The target is a MoaD/ThiS family protein from Halobacteria, possibly just one domain of it: MQVEVNCYGAVGEAVGGKSHEMTLEDGATVRTVVERLDERAPGLLDRLLHDDPKPLVVMRNVRHVSIQDGGGTRLEDGDTLALSDPPMPEG

The starting binder is an 86-residue minibinder: GEEYERVSFRPRIDLGENFPLKNLIDPREEIDLLFPRVEFKRENGKLFLVLSMGKDVPKKDLKKIRFYRDSTLQVIRNMVEDYENQ

A model of the two together, with the target as the first chain:
């Protein structure tokens, strides 16, 4: 299956590009994608797995994966992932 | 405690005329606890995405829910800006 991965802001700078098109095996998850990107930006996977101090914002088709199955959220052909730093928190 | 607070807001995002809708949540399949209603509305020839949130949230989760709200809006605006700059 193919998915489009969009990395915004400093995340895009760390992984070496904003837009990535990935070919994945069926049954791949959000974690699968972030593991591949972690090779270019060490620490990215850790941010997916932990929400302190700097969580990774990941959205699958504009839905937060953290309110679904987190990194275990399954992907489907044609899905779009958005990876971003968190917005400035108010507290 | 188990106290809850009603979190309610309805942001509207201007998608312009040609934003590719496949990059957004499909309303027919939406079971999203953060935005239980996602609608597309046409006004004056423009297409708007309307996200509705009206749910009771445990007070201990308010910071987290606000974080998800703000990060969702940020990502959507980034996607629209990227499309318009093509």
């Amino acid at each position: 299956m193919q998915v489009e991965v969009n990395c915004y802001g400093a995340v895009g700078e760390a992984v070496g590009g904003k837009s990535h098109e990935m070919t994945l095996e069926d049954g791949a998850t959000v974690r699968t994608v972030v593991e591949r990107l972690d090779e270019r930006a060490p620490g990215l996977l850790d941010r997916l797995l932990h929400d302190d101090p700097k969580p990774l914002v990941v959205m699958r088709n504009v839905r937060h994966v953290s309110i679904q199955d987190g990194g275990g959220t399954r992907l489907e052909d044609g899905d779009t992932l958005a990876l971003s730093d968190p917005p400035m928190p108010e507290g | 405690g188990e106290e809850y607070e009603r979190v309610s807001f309805r942001p509207r995002i201007d998608l312009g005329e040609n934003f590719p809708l496949k990059n957004l949540i499909d309303p027919r399949e939406e079971i999203d606890l953060l935005f239980p209603r996602v609608e597309f509305k046409r006004e004056n020839g423009k297409l708007f995405l309307v996200l509705s949130m009206g749910k009771d949230v445990p007070k201990k989760d308010l910071k987290k829910i606000r974080f998800y709200r703000d990060s969702t809006l940020q990502v959507i605006r980034n996607m629209v800006e990227d499309y318009e700059n093509q």

The site spans the target's strand residues Y8, V57, M59 and S84, its loop from N61 to H64, a short helix around I67, and P86 and P87. The binder lays a helix across this surface and adds contacts from a long loop. All structures and binding effects here are computed, not measured, and may be mistaken.

The I31→R + N78→H substitutions enhance predicted affinity, making this design the incumbent. On the binder's helix, histidine rests against target Y8, as asparagine did. In the loop, I31 only grazed target R63, and arginine finds no lasting partner in this design. The contacts don't explain the gain.

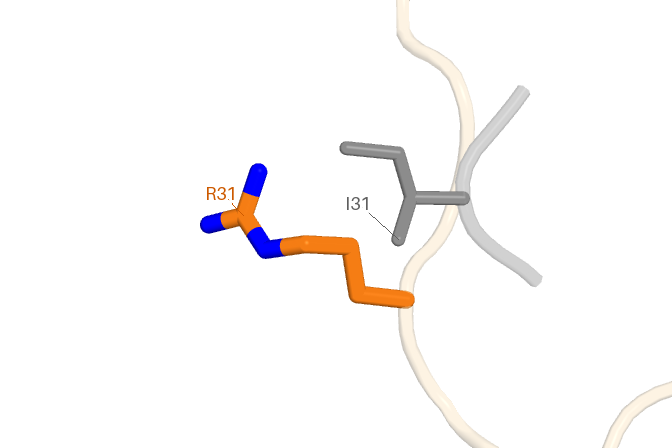
I31→R, with no target residue near enough to draw; close-ups show old side chains in gray, new ones in orange and target residues in blue. Throughout, dashed lines are the polar contacts of just the one model drawn; a bond that most other predictions lack is treated as absent in the text.

Our model suggests that L24→I + F35→M + H78→Q enhances recognition of the target, and all three carry forward. Loop position 24 eases away from target V62, while M35 keeps phenylalanine's contact with target H64 and I67, and Q78 stays against target Y8. Elsewhere, binder D26 gains a salt bridge to target R60. That may help, but no single edit can take the credit.

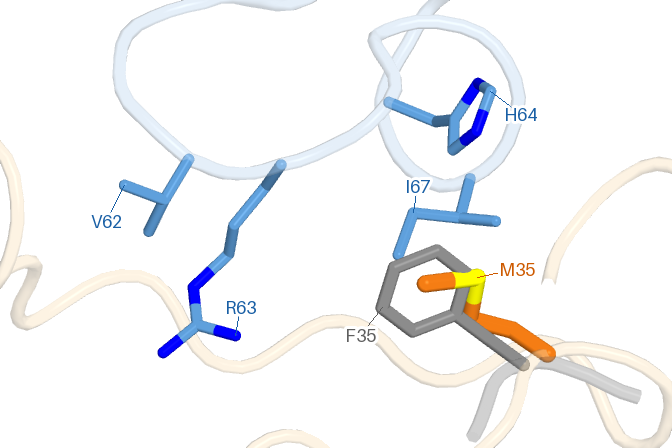
F35→M beside target V62, R63, H64 and I67.

After F40→M + T72→V + Q78→F, the modelled interface is plausibly far less stable. The binder's strand loses F40's contact with target V62. On its helix, valine still touches target M59 but lacks threonine's hydroxyl for bonding to target H64. F78 reaches target Y8 and S84, and the whole binder shifts.

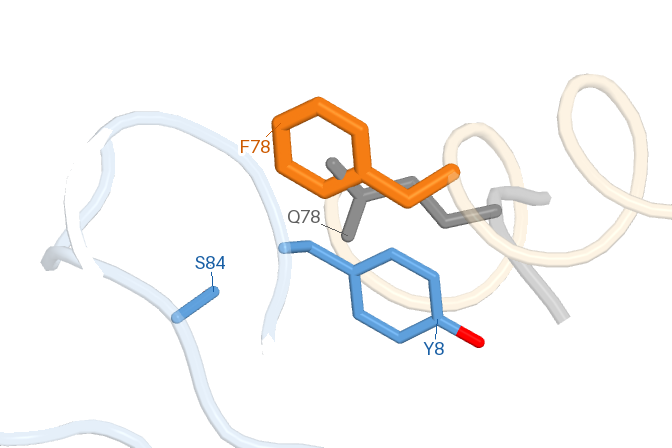
Q78→F with target Y8 and S84.

With K22→R + M35→R + T72→I, binding drops sharply, per the model, which can no longer place the binder reliably. In the incumbent, binder K22 touches target G78, M35 lies against target H64 and I67, and T72 bonds to target H64. Putting a charge beside I67 or removing the hydroxyl could each be costly.

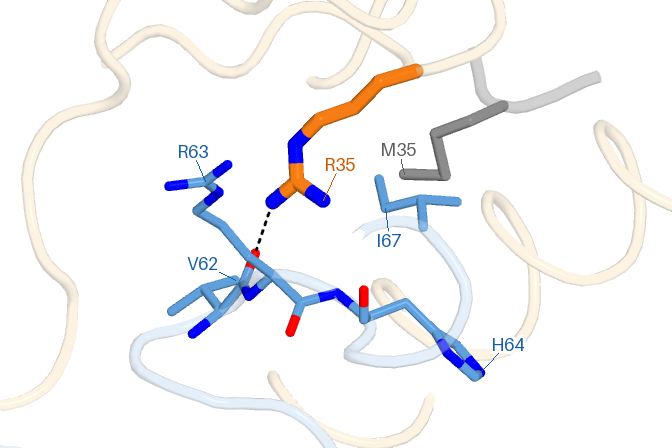
M35→R near target V62, R63, H64 and I67.

One would expect the T72→Q variant to bind more weakly than the incumbent. Glutamine keeps the contact with target M59 but trades the hydrogen bond to target H64 for one to the target's V62 backbone. Polarity alone seems insufficient: the longer side chain delivers its polar group to a different place.

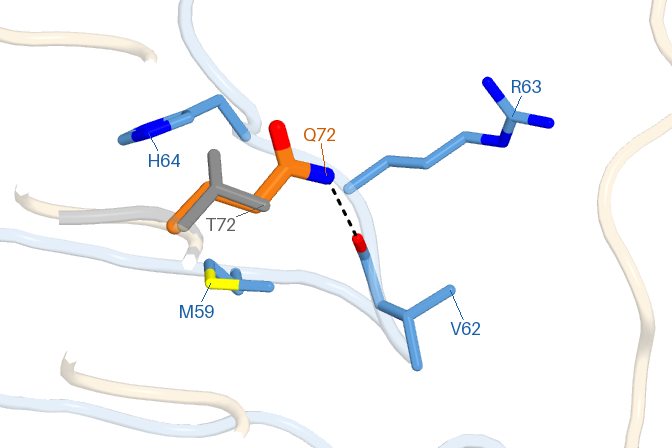
T72→Q among target M59, V62, R63 and H64.

The Q78→V substitution greatly reduces predicted affinity, leaving no dependable placement for the binder. Asparagine, histidine and glutamine have all sat against target Y8 from this position. Valine is nonpolar and branches close to the backbone, which may suit neither that neighbour nor the binder's helix.

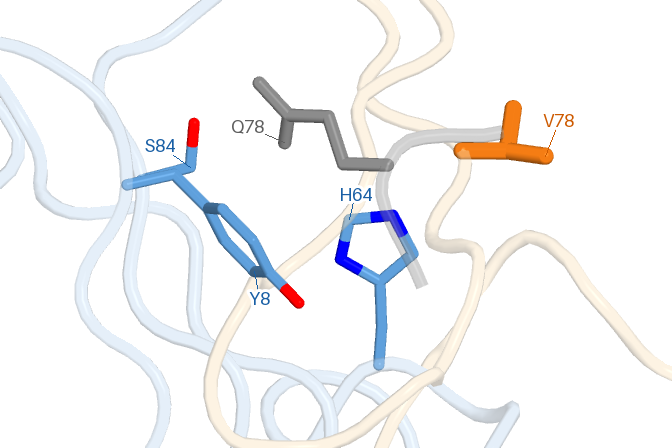
Q78→V laid onto the earlier pose, with target Y8, H64 and S84.

Our model suggests that D32→N barely affects recognition, so the incumbent stays. Either loop residue leans on target I67, a contact that calls for shape more than charge. Binder D26 loses its salt bridge to target R60, but binder R28 also leaves that like-charged neighbour, perhaps compensating.

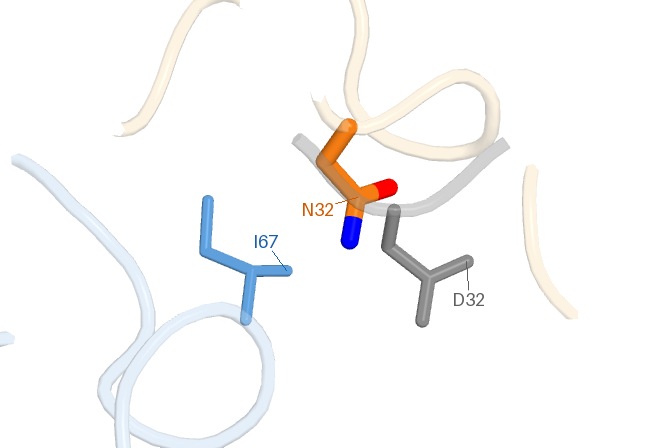
D32→N next to target I67.

The predicted interface after T72→Y is plausibly less stable. Tyrosine spreads over target M59, V62 and H64 and hydrogen-bonds to the target's R63 and V62 backbone. Like glutamine, though, it gives up the bond to target H64, and binder F19 leaves target V62. The added contact apparently cannot replace what the small threonine provides.

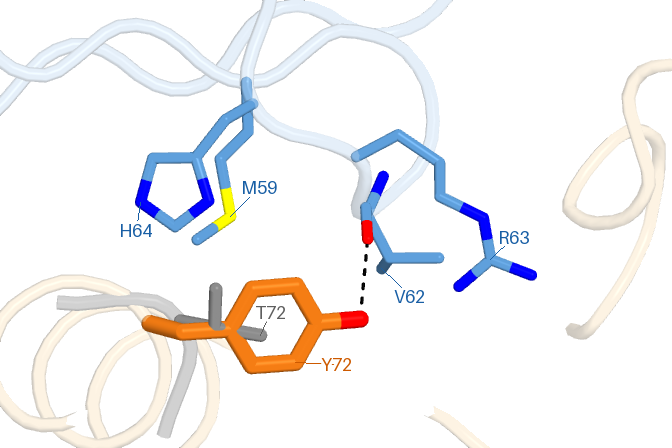
T72→Y among target M59, V62, R63 and H64.

With Q74→Y, binding rises, per the model, and this becomes the incumbent. The helix position surrenders hydrogen bonds to the target's S84 and D85 backbone but stays against target P87. Aromatic rings pair well with proline, which may outweigh the loss. The binder's loop also adjusts, with K22 forming a salt bridge to target D77.

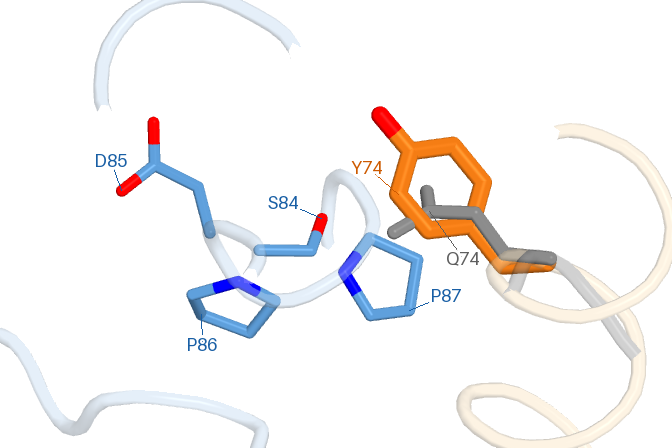
Q74→Y by target S84, D85, P86 and P87.

One would expect the V38→Q variant to bind more tightly than the incumbent, which it replaces. From the binder's strand, valine only brushed target V62 and R63. Glutamine has the reach and the amide to hydrogen-bond with the V62 backbone, a likely source of the gain. Binder D26 also picks up a bond to target Q68, although K22's salt bridge goes.

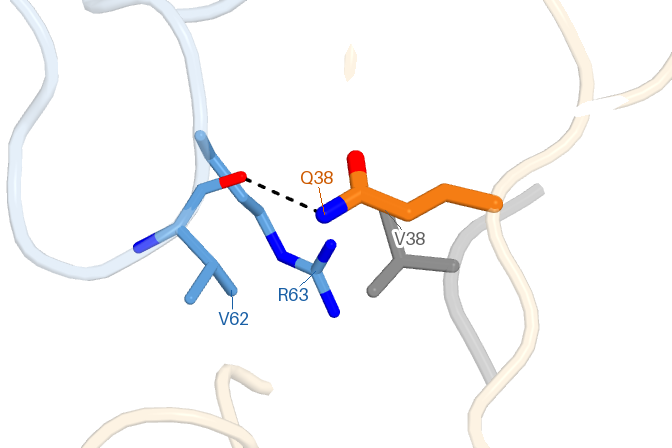
V38→Q beside target V62 and R63.

The D26→S substitution sharply reduces predicted affinity. This loop aspartate paired with target R60, lay against target R63 and bonded to target Q68. Short, neutral serine merely skims R63. Binder R28 also loses contact with target R60 and R74, so the acid may help hold that neighbouring arginine in a positively charged patch.

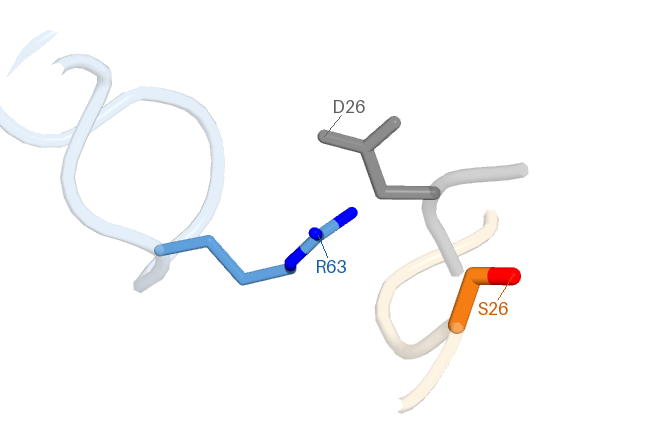
D26→S, with the old binder laid onto the new pose, near target R63.

Our model suggests that E30→M + Y83→N greatly hinders recognition. In the loop, methionine keeps the contact with target I67 but cannot form glutamate's salt bridge to target R63. On the helix, Y83 had only a faint contact with target T80, which asparagine loses. The missing charge is the likelier cause, though it is not tested alone.

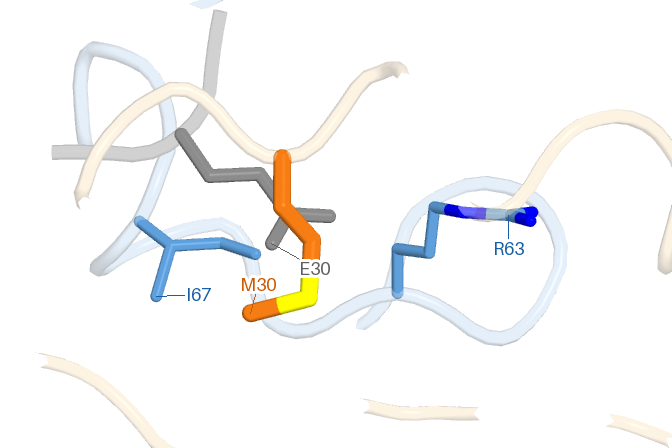
E30→M with target R63 and I67.

After K63→L, the modelled interface is plausibly much less stable. Neither residue at this binder helix position holds a lasting contact with the target, so the local contacts offer no explanation. Farther away, the binder's D26 and R28 let go of target Q68, and its R31 loses a backbone bond to target I67.

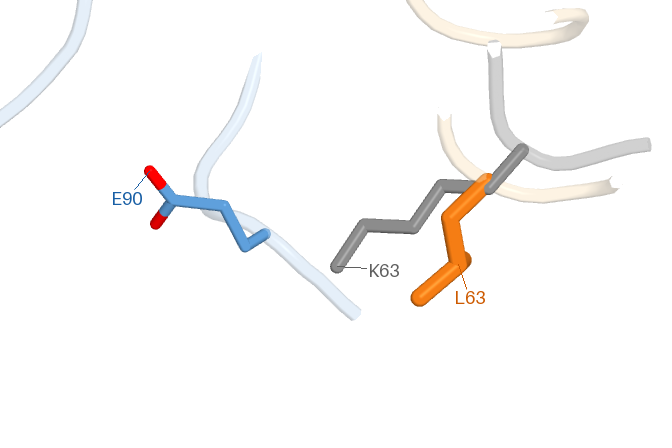
K63→L with target E90.

With Q38→W + I76→Q, binding drops steeply, per the model, and the binder docks differently. Position 38 loses its bond to the target's V62 backbone, and the tryptophan ends up against target M59, H64 and P87. Helix position 76 leaves the nonpolar target M59 and V62 for Y8 and G9. Added bulk at one position and polarity at the other may both disfavor the earlier fit.

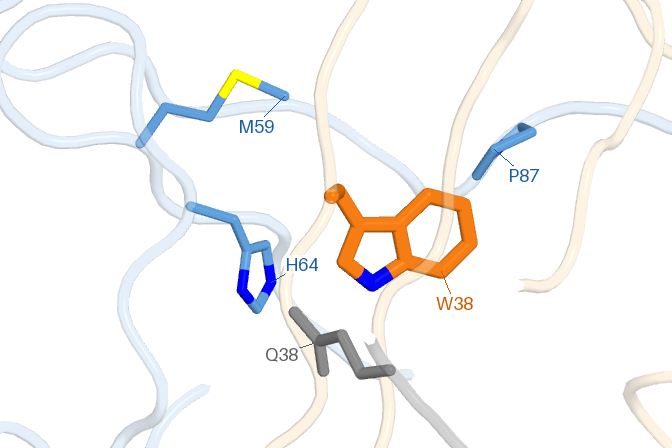
Q38→W, with the old binder laid onto the new pose, near target M59, H64 and P87.

One would expect the E29→D variant to bind far more weakly than the incumbent. The charge is unchanged, and this loop glutamate only grazed target I67 and Q68. With the shorter aspartate, however, binder D26 loses its hold on target R60, R63 and Q68, suggesting that the edit disturbs how the loop sits.

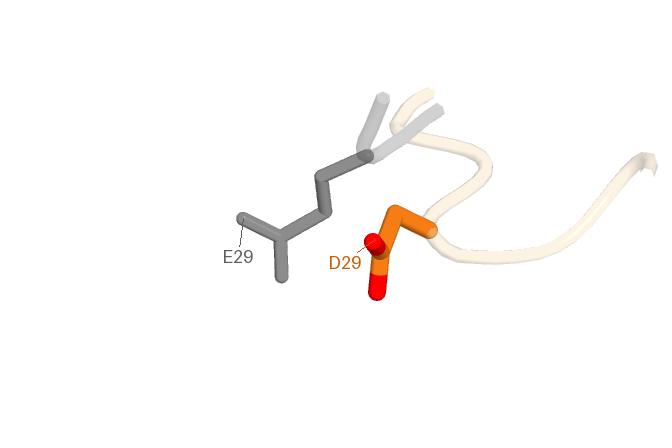
E29→D, with no target residue close enough to draw.

The Y68→K substitution strongly reduces predicted affinity. From the binder's helix, tyrosine covered target H64 and I67 and hydrogen-bonded to target S66. Lysine retains just a glancing contact with H64. A flexible, charged chain seems a poor substitute for a broad ring tipped with a hydroxyl.

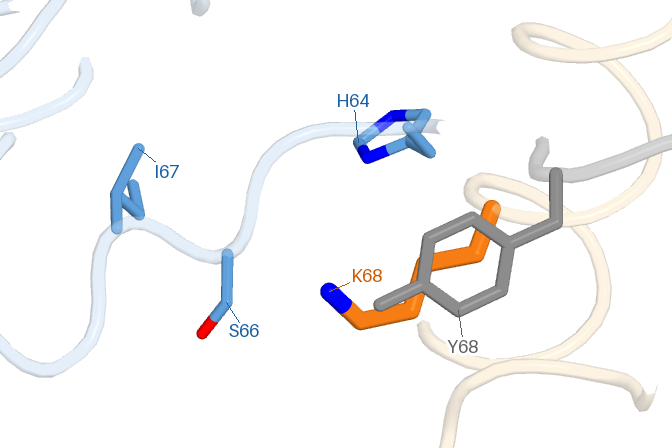
Y68→K by target H64, S66 and I67.

Our model suggests that R28→L + Q38→S + T72→Q severely hinders recognition. Leucine abandons the loop arginine's contacts, including a salt bridge to target E76 and a bond to the target's R74 backbone. Serine no longer reaches the target's V62 backbone, while Q72 again bonds there instead of to target H64. The binder shifts, and the blame cannot be divided.

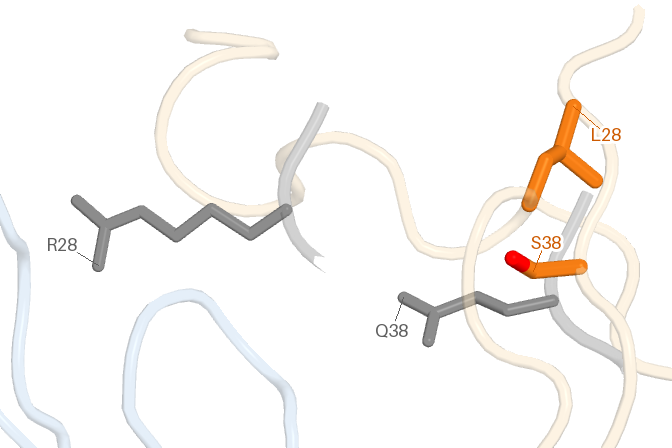
R28→L and Q38→S, with the old binder laid onto the new pose and no target residue near enough to draw.

After N23→Y + E29→S + T72→D, the predicted interface is plausibly far less stable, with no trustworthy binding arrangement. The edits replace a loop asparagine bonded to target N61 and T80, the sensitive glutamate at 29, and the threonine bonded to target H64. Any of these could contribute.

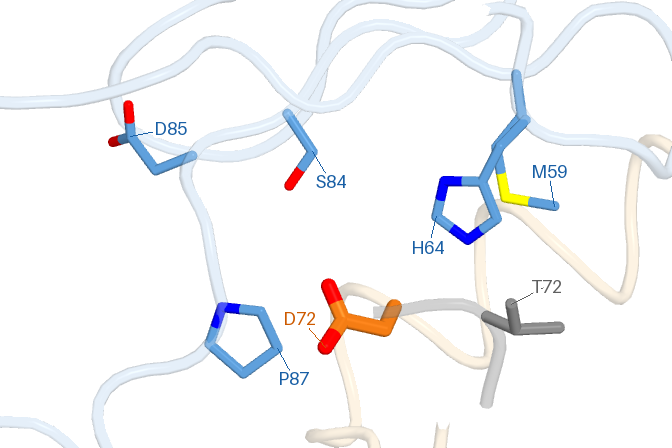
T72→D laid onto the earlier pose, with target M59, H64, S84, D85 and P87.

The best design overall carries L24→I + I31→R + F35→M + V38→Q + Q74→Y + N78→Q. It is predicted to bind far better than the start, with a confidently modelled interface: GEEYERVSFRPRIDLGENFPLKNIIDPREERDLLMPRQEFKRENGKLFLVLSMGKDVPKKDLKKIRFYRDSTLYVIRQMVEDYENQ

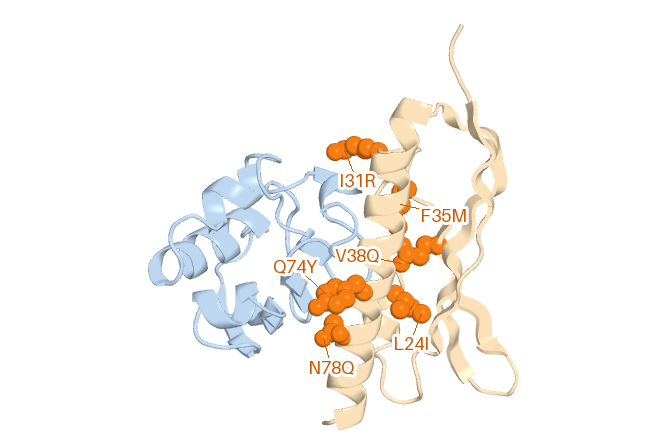
The final complex, with the target in pale blue, the binder in pale orange and side chains that differ from the start as orange spheres.

For this target, the predictions favor a binder helix with tyrosine at 68 over target H64 and I67, a small hydroxyl-bearing threonine at 72 for target H64, tyrosine at 74 against target P87, and a polar residue such as glutamine at 78 beside target Y8. Nonpolar binder residues F40, F67, V75 and I76 cover target V57, M59 and V62, while glutamine at 38 reaches the target's V62 backbone.

In the binder's loop, the predictions favor acids at 26 and 30 facing target R60 and R63. Arginines at 28 and 31 pair with target E76 and D69 in the final model. They argue against enlarging T72, putting valine at 78 or lysine at 68, and removing the charge at 26. They also advise care with binder E29 and K63, where edits appear costly despite little or no direct contact with the target.